Ferrous iron transport protein A presents a site made largely of loops, where a binder has to cover nonpolar side chains while also satisfying exposed backbone groups and charged residues. Burying the first is generally favorable, but burying the others without a partner carries a cost.

The target sequence was: MVTPDVPPGTRVALRSGQWMTHLGVLGAMDVDLRIVHVGGEEHPLGLVWVRAHGLDCRLESVACAREWCIRVAVLPTALYDALNE

The starting 68-residue minibinder was: SNPYEEYDKISARIAKKTAAKVRAKPGEAARIFREMVAEVRNITKSKARQAIMITEIKFTIKTILANQ

Predicted starting complex, target first:
Amino acid sequence: MVTPDVPPGTRVALRSGQWMTHLGVLGAMDVDLRIVHVGGEEHPLGLVWVRAHGLDCRLESVACAREWCIRVAVLPTALYDALNE
Amino acid sequence: SNPYEEYDKISARIAKKTAAKVRAKPGEAARIFREMVAEVRNITKSKARQAIMITEIKFTIKTILANQ
Repeated sequence: MVTPDVPPGTRVALRSGQWMTHLGVLGAMDVDLRIVHVGGEEHPLGLVWVRAHGLDCRLESVACAREWCIRVAVLPTALYDALNE
Repeated sequence: SNPYEEYDKISARIAKKTAAKVRAKPGEAARIFREMVAEVRNITKSKARQAIMITEIKFTIKTILANQ
């Protein structure tokens, strides 16, 4: 699987069903994130691991404090859509 | 420890606690949900992290009740 080249700071709008928690639970809420890092680790369902923080974080452009920096798996199409905006 | 992984471990612990409470008292699932959401709000002010934890709480409760 090809991991998209997503610049840090890229904003990604994720709808319910487009992301999974680190425990493999399909996201049941919409979440807007700003990407910090796209991981290279393979996901069993072909999702892409990302580290990101929410747009409600005051530290939008800075590496966030640990509670604002999250790790989730996202659909590659959500990343590609973000890059086309 | 790895700061990005600390909240993943907390999330897992919250899900396990939720499961145990609901298995013990399935008829109190709504109260347990509100209790666990309040606990999540005390753990973090991050809305994105709250969304992750609440997603897992909802899934846990749904799963336990479906197996009743």

The binder's third helix lay across the site, with Ile52 against target Trp19, Thr21, Ile70 and Val72. The preceding loop met target Glu67 and Trp68, and the first helix reached target His22. All structures and binding outcomes here were computational estimates, not measurements.

## Step 1: Position 31

With lysine in place of Arg31, predicted binding was stronger, and the variant became the working design. Neither side chain made steady contact with the target from this position in the second helix. Elsewhere, the backbone of binder Tyr4 gained a hydrogen bond to target Arg51, while binder Asp8 lost one to target His22. These distant rearrangements offered no clear explanation.

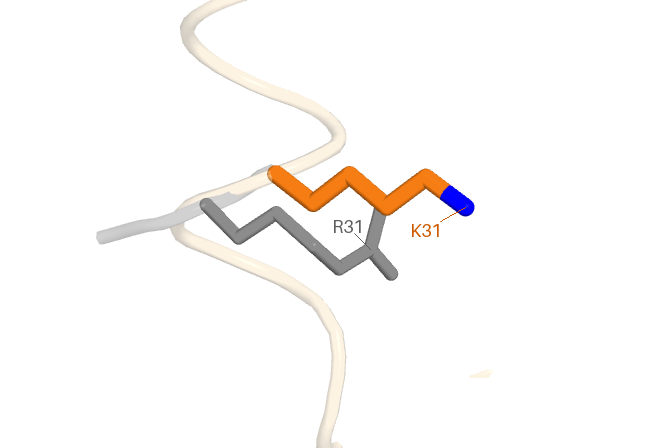
Lysine (orange) in place of Arg31 (gray), with no target residue (blue in other close-ups) near enough to draw. Only one of the repeated predictions is pictured each time, with dashes for its possible hydrogen bonds; the text counts only contacts that most of the models share.

## Step 2: Positions 6 and 7

Methionine in place of both Glu6 and Tyr7 underperformed in silico and was not kept. In the first helix, Glu6 had rested on target Trp68, and Tyr7 on target His22 and the stretch from Trp68 to Arg71. Met6 made no steady contact, and Met7 only grazed target Cys69. Losing the broad aromatic surface was a plausible cause, although the changes were not separated.

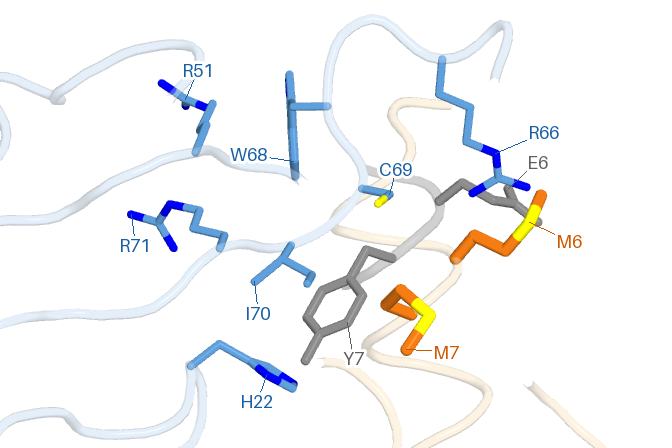
Methionine in place of Glu6 and Tyr7, near target His22, Trp68 and Cys69.

## Step 3: Positions 49 and 55

Methionine in place of Arg49, with serine in place of Thr55, was predicted to be deleterious, and the pair was dropped. Both lay in the third helix. Arg49 had touched target Trp68 and Ile70 and hydrogen-bonded to the Trp68 backbone; methionine, whose side chain cannot donate such a bond, held no steady contact. Ser55 gained a bond to the backbone of target Ala28, which suggested that the cost lay at position 49.

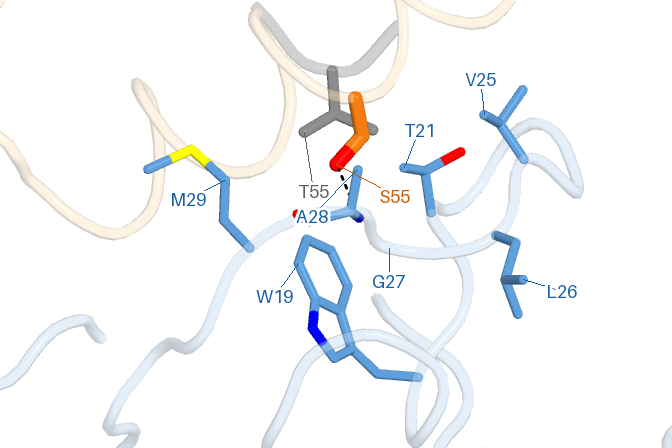
Serine in place of Thr55, beside target Gly27, Ala28 and Met29.

## Step 4: Positions 51 and 56

Isoleucine in place of Ala51 and lysine in place of Glu56 made predicted binding far weaker, so the working design stood. Ala51 had rested against target Met29, while Glu56 had hydrogen-bonded to target Thr21 and touched Leu23. The variant could not be placed reliably on the target. Crowding at 51 or the charge reversal at 56 might each have unseated the third helix.

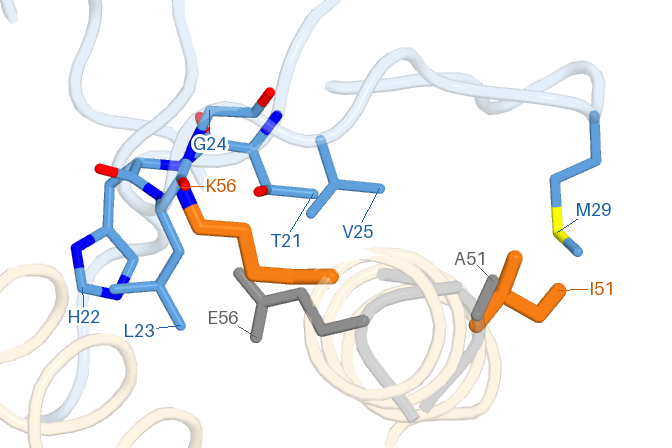
Isoleucine in place of Ala51 and lysine in place of Glu56, laid onto the earlier pose near target Thr21, Leu23 and Met29.

## Step 5: Positions 55 and 58

Serine in place of Thr55, now with leucine in place of Lys58, outperformed the working design in silico, and both were carried forward. Thr55 had only brushed the target, whereas Ser55 settled against target Gly27 and hydrogen-bonded to the Ala28 backbone. Leu58 lightly touched that same alanine, where lysine had made no steady contact, and the pose shifted. Lacking threonine's methyl group, serine may have approached the loop more closely, but its contribution was not isolated.

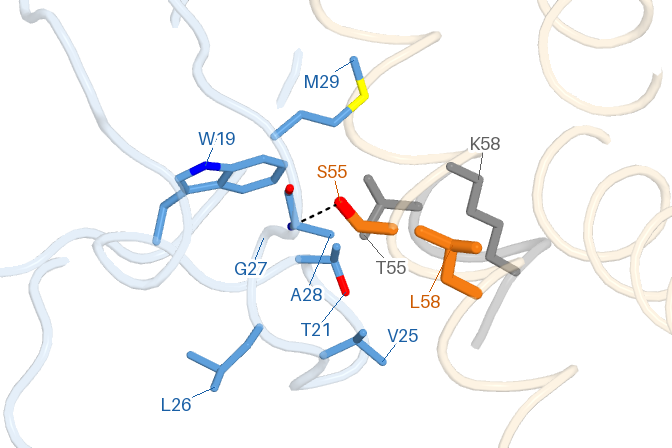
Serine in place of Thr55 and leucine in place of Lys58, along the target loop from Val25 to Met29.

## Step 6: Positions 8 and 54

A variant with lysine in place of Asp8 and asparagine in place of Ile54 was inferior by the score and was set aside. Asp8 had hydrogen-bonded to target His22; Lys8 instead lay against target Val25, in a different pose. Polar Asn54 lost the nonpolar contact that isoleucine had made with target Met29. Either loss could have mattered.

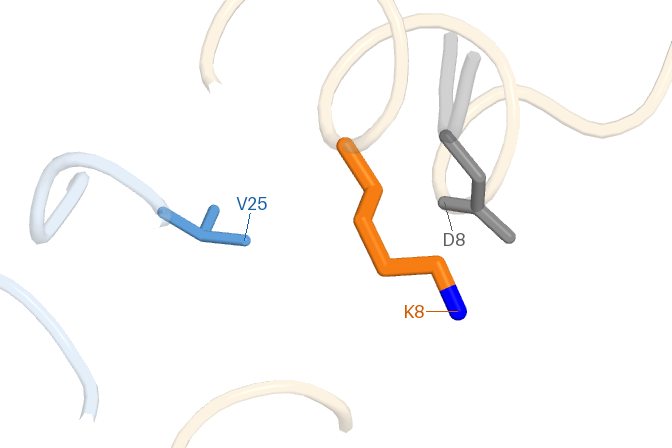
Lysine in place of Asp8 near target Val25, with the old binder laid onto the new pose.

## Step 7: Position 49

With phenylalanine in place of Arg49, the binder was predicted to bind far more weakly, and arginine stayed. In the working design, Arg49 hydrogen-bonded to the backbone of target Arg66. The phenyl ring lay against target Trp68 and Ile70 but could not supply that bond. This single change suggested that nonpolar packing was a poor substitute for a polar contact here.

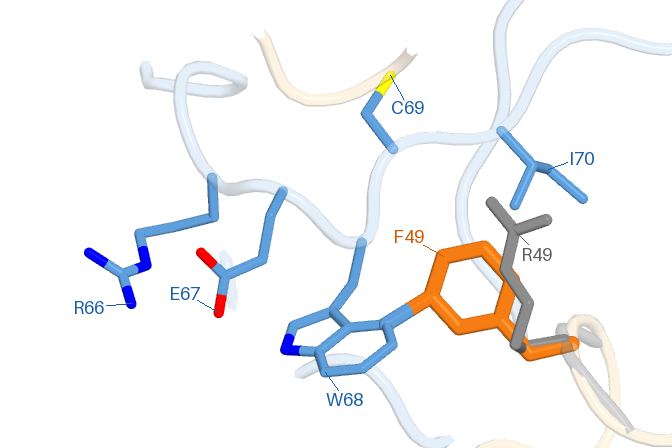
Phenylalanine in place of Arg49, beside target Arg66, Trp68 and Ile70.

## Step 8: Positions 46 and 49

Alanine in place of Ser46, together with lysine in place of Arg49, was predicted to be strongly deleterious, and neither was retained. Ser46, just before the third helix, had hydrogen-bonded to the backbone of target Glu67, next to the bond made by binder Arg49. No dependable pose emerged. Keeping the positive charge was evidently insufficient in this pair, though the lost hydroxyl and guanidinium groups could not be judged separately.

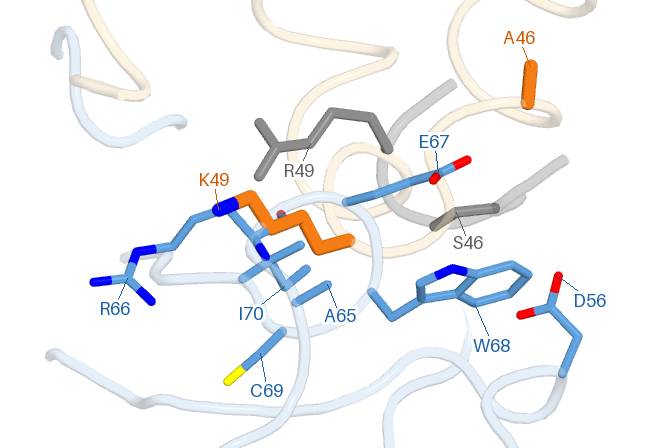
Alanine in place of Ser46 and lysine in place of Arg49, superimposed on the earlier pose near target Arg66, Glu67 and Trp68.

## Step 9: Positions 3 and 49

Glutamate in place of Pro3 and glutamine in place of Arg49 were together predicted to be neutral, leaving the working design unchanged. Glu3, in the N-terminal loop, kept proline's contact with target Arg66 and added a salt bridge to target Arg51. Gln49 lost the backbone bond and only skimmed target Arg66, Glu67 and Ile70. A gain may have offset a loss, or polar glutamine may simply have been tolerated.

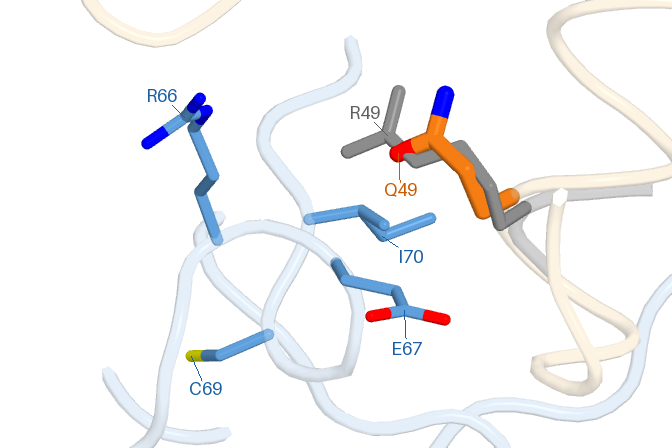
Glutamine in place of Arg49, near target Arg66, Glu67 and Ile70.

## Step 10: Position 55

Tyrosine in place of Ser55 underperformed by a wide margin in silico and was discarded. Serine had fitted against target Gly27 and the Ala28 backbone, while the variant had no reliable placement. There was probably too little room for an aromatic ring so near the target's main chain.

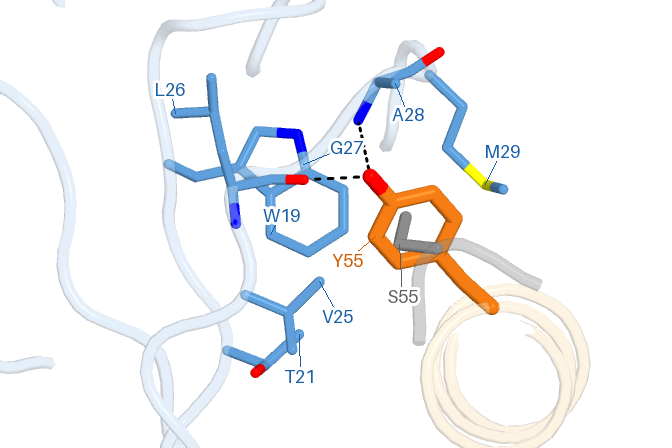
Tyrosine in place of Ser55, with target Trp19, Gly27 and Ala28.

## Step 11: Positions 3 and 54

Glutamate in place of Pro3, paired with alanine in place of Ile54, gave weaker predicted binding, and the pair was not adopted. This time Glu3 found no steady partner, giving up proline's contact with target Arg66. Ala54 still touched target Met29, but presumably covered less of it. Either change could have contributed.

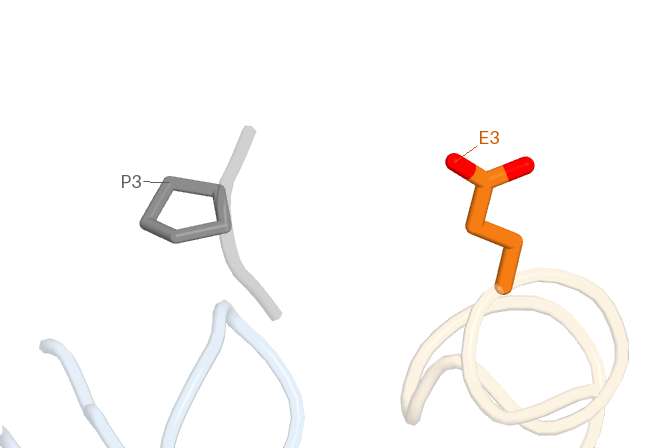
Glutamate in place of Pro3, with the old binder laid onto the new pose and no target residue near enough to draw.

## Step 12: Positions 3 and 56

Glutamate in place of Pro3, combined with asparagine in place of Glu56, was superior by the score, and both entered the working design. Glu3 formed a salt bridge with target Arg51 and a backbone hydrogen bond to target Arg66, while binder Tyr4 also bonded to that Arg51. Asn56 preserved the hydrogen bond to target Thr21 and the contact with Leu23, but no longer reached Val25. An acid plausibly suited the arginines, and a neutral amide the partly nonpolar loop, though the benefit could only be assigned to the pair.

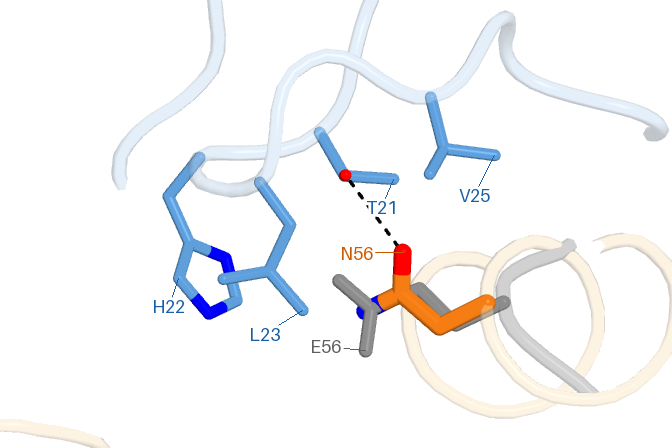
Asparagine in place of Glu56, beside target Thr21, Leu23 and Val25.

## Step 13: Positions 30 and 49

With glycine in place of Ala30 and phenylalanine in place of Arg49, predicted binding was much weaker, and both were left behind. Position 30, in the second helix, had no steady target contact before or after. Phe49 lost the bond to the target Arg66 backbone and scarcely reached Ile70, and binder Glu3 lost its salt bridge. Glycine can destabilize a helix, but step 7 suggested that phenylalanine was explanation enough.

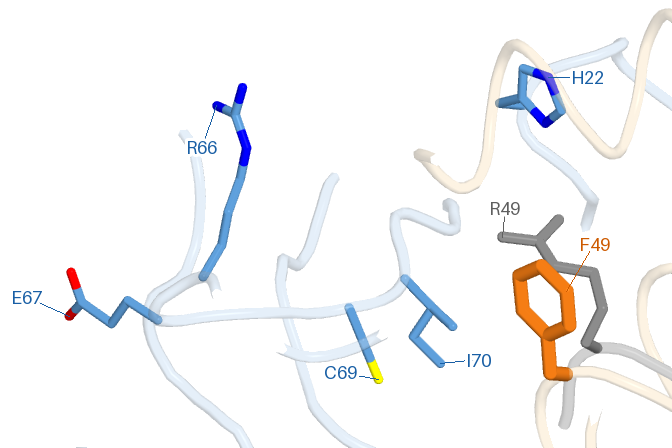
Phenylalanine in place of Arg49, near target His22, Arg66 and Ile70.

## Step 14: Position 55

Tyrosine in place of Ser55, now on the updated working design, was far inferior by the score, and serine remained. As in step 10, serine's close fit to target Gly27 and Ala28 gave way to an uncertain pose. The changes at binder positions 3 and 56 had apparently made no room for the ring.

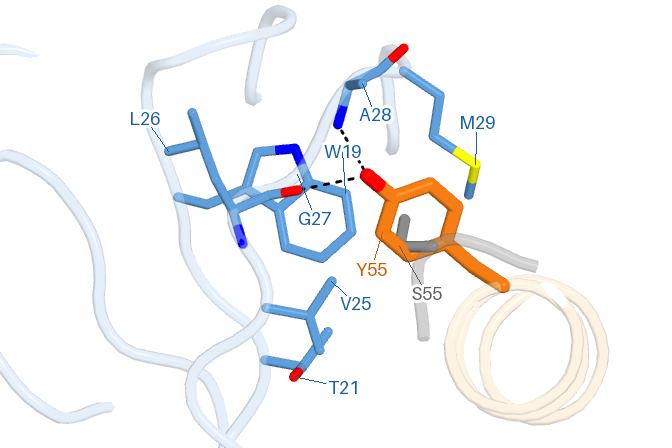
Tyrosine in place of Ser55, alongside target Val25, Gly27 and Ala28.

## Step 15: Position 49

Phenylalanine in place of Arg49, on its own, was predicted to be severely deleterious and was rejected. Arginine had bonded to the target Arg66 backbone, whereas the variant could not be positioned with confidence. The glycine of step 13 was therefore not needed for a large predicted loss.

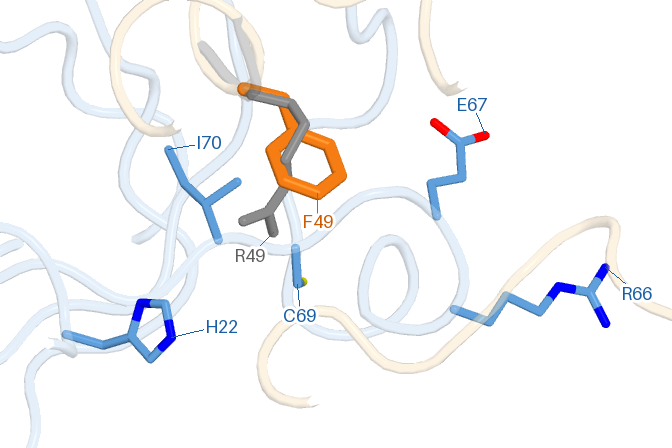
Phenylalanine in place of Arg49, with target Arg66, Glu67 and Cys69.

## Step 16: Positions 9 and 49

Arginine in place of Lys9, with phenylalanine in place of Arg49, greatly underperformed in silico, and the working design was retained. Lys9, in the first helix, had made no steady target contact, and the variant lacked a trustworthy pose. An arginine elsewhere did not appear to compensate for the one bonded to target Arg66.

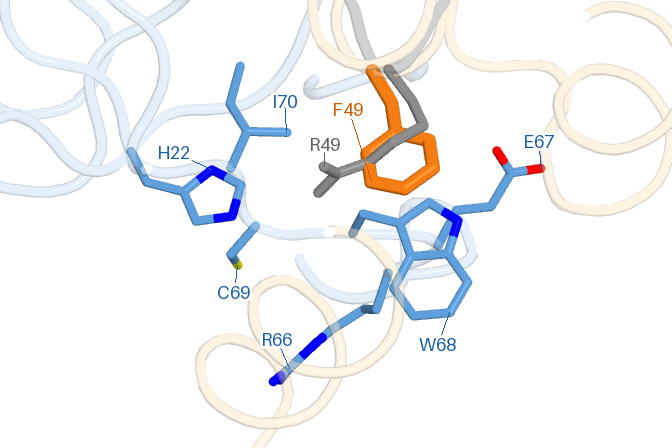
Phenylalanine in place of Arg49, near target Arg66, Trp68 and Ile70.

## Step 17: Positions 9 and 12

Arginine in place of Lys9 and leucine in place of Ala12 left predicted binding about the same and were not carried forward. Neither first-helix position engaged the target steadily, before or after. Binder Glu3 lost its backbone bond to target Arg66, and binder Asp8 its contact with target Leu23, without evident cost.

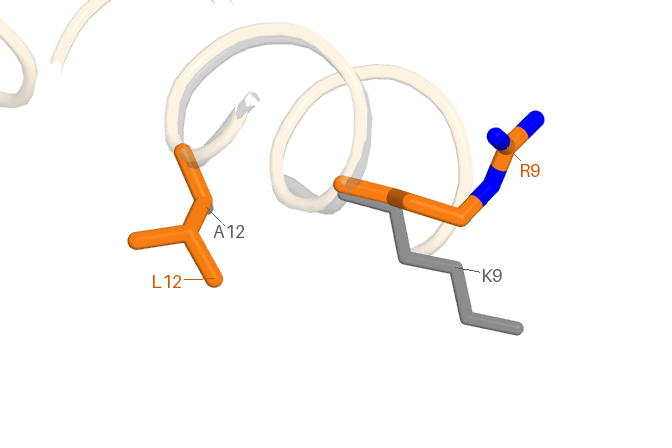
Arginine in place of Lys9 and leucine in place of Ala12, with no target residue near enough to draw.

## What the predictions favored

The best design came from step 12 and was predicted to bind far more tightly than the starting one. It carried Glu3, Lys31, Ser55, Asn56 and Leu58 as changes.

Its sequence was: SNEYEEYDKISARIAKKTAAKVRAKPGEAAKIFREMVAEVRNITKSKARQAIMISNILFTIKTILANQ

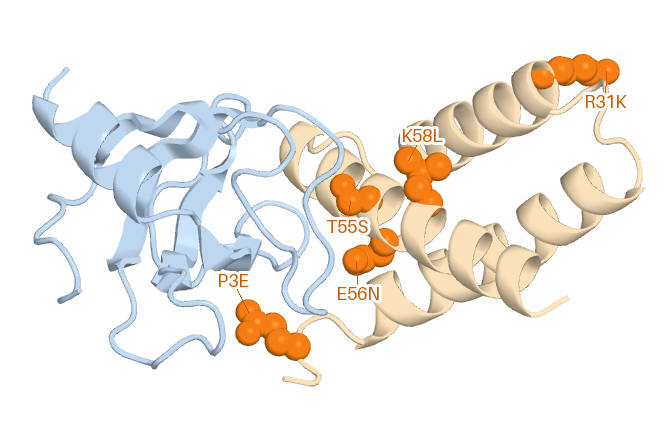
The final complex, with the target pale blue, the binder pale orange and the side chains that differ from the start as orange spheres.

The predictions favored a third helix that combined nonpolar packing with hydrogen bonds to the target's loops. The clearest preferences were for arginine at binder position 49, reaching the target Arg66 backbone, and a small residue at 55, where serine bonded to the target Ala28 backbone. Asparagine at 56 provided a partner for target Thr21. Binder Ala51, Ile52, Ile54 and Phe59 covered the nonpolar surface formed by target Trp19, Val25, Met29, Ile70 and Val72, although positions 52 and 59 were never varied.

Around this helix, the favored design had an acid at 3 facing target Arg51, tyrosines at 4 and 7, aspartate at 8 for target His22, and serine at 46 for the target Glu67 backbone. These preferences rested on modelled contacts and paired changes, and were less certain.

The predictions argued most strongly against phenylalanine at 49 and tyrosine at 55. Paired changes also cautioned against added bulk at 51 with lysine at 56, alanine at 46 with lysine at 49, and loss of the ring at 7 or the large nonpolar side chain at 54.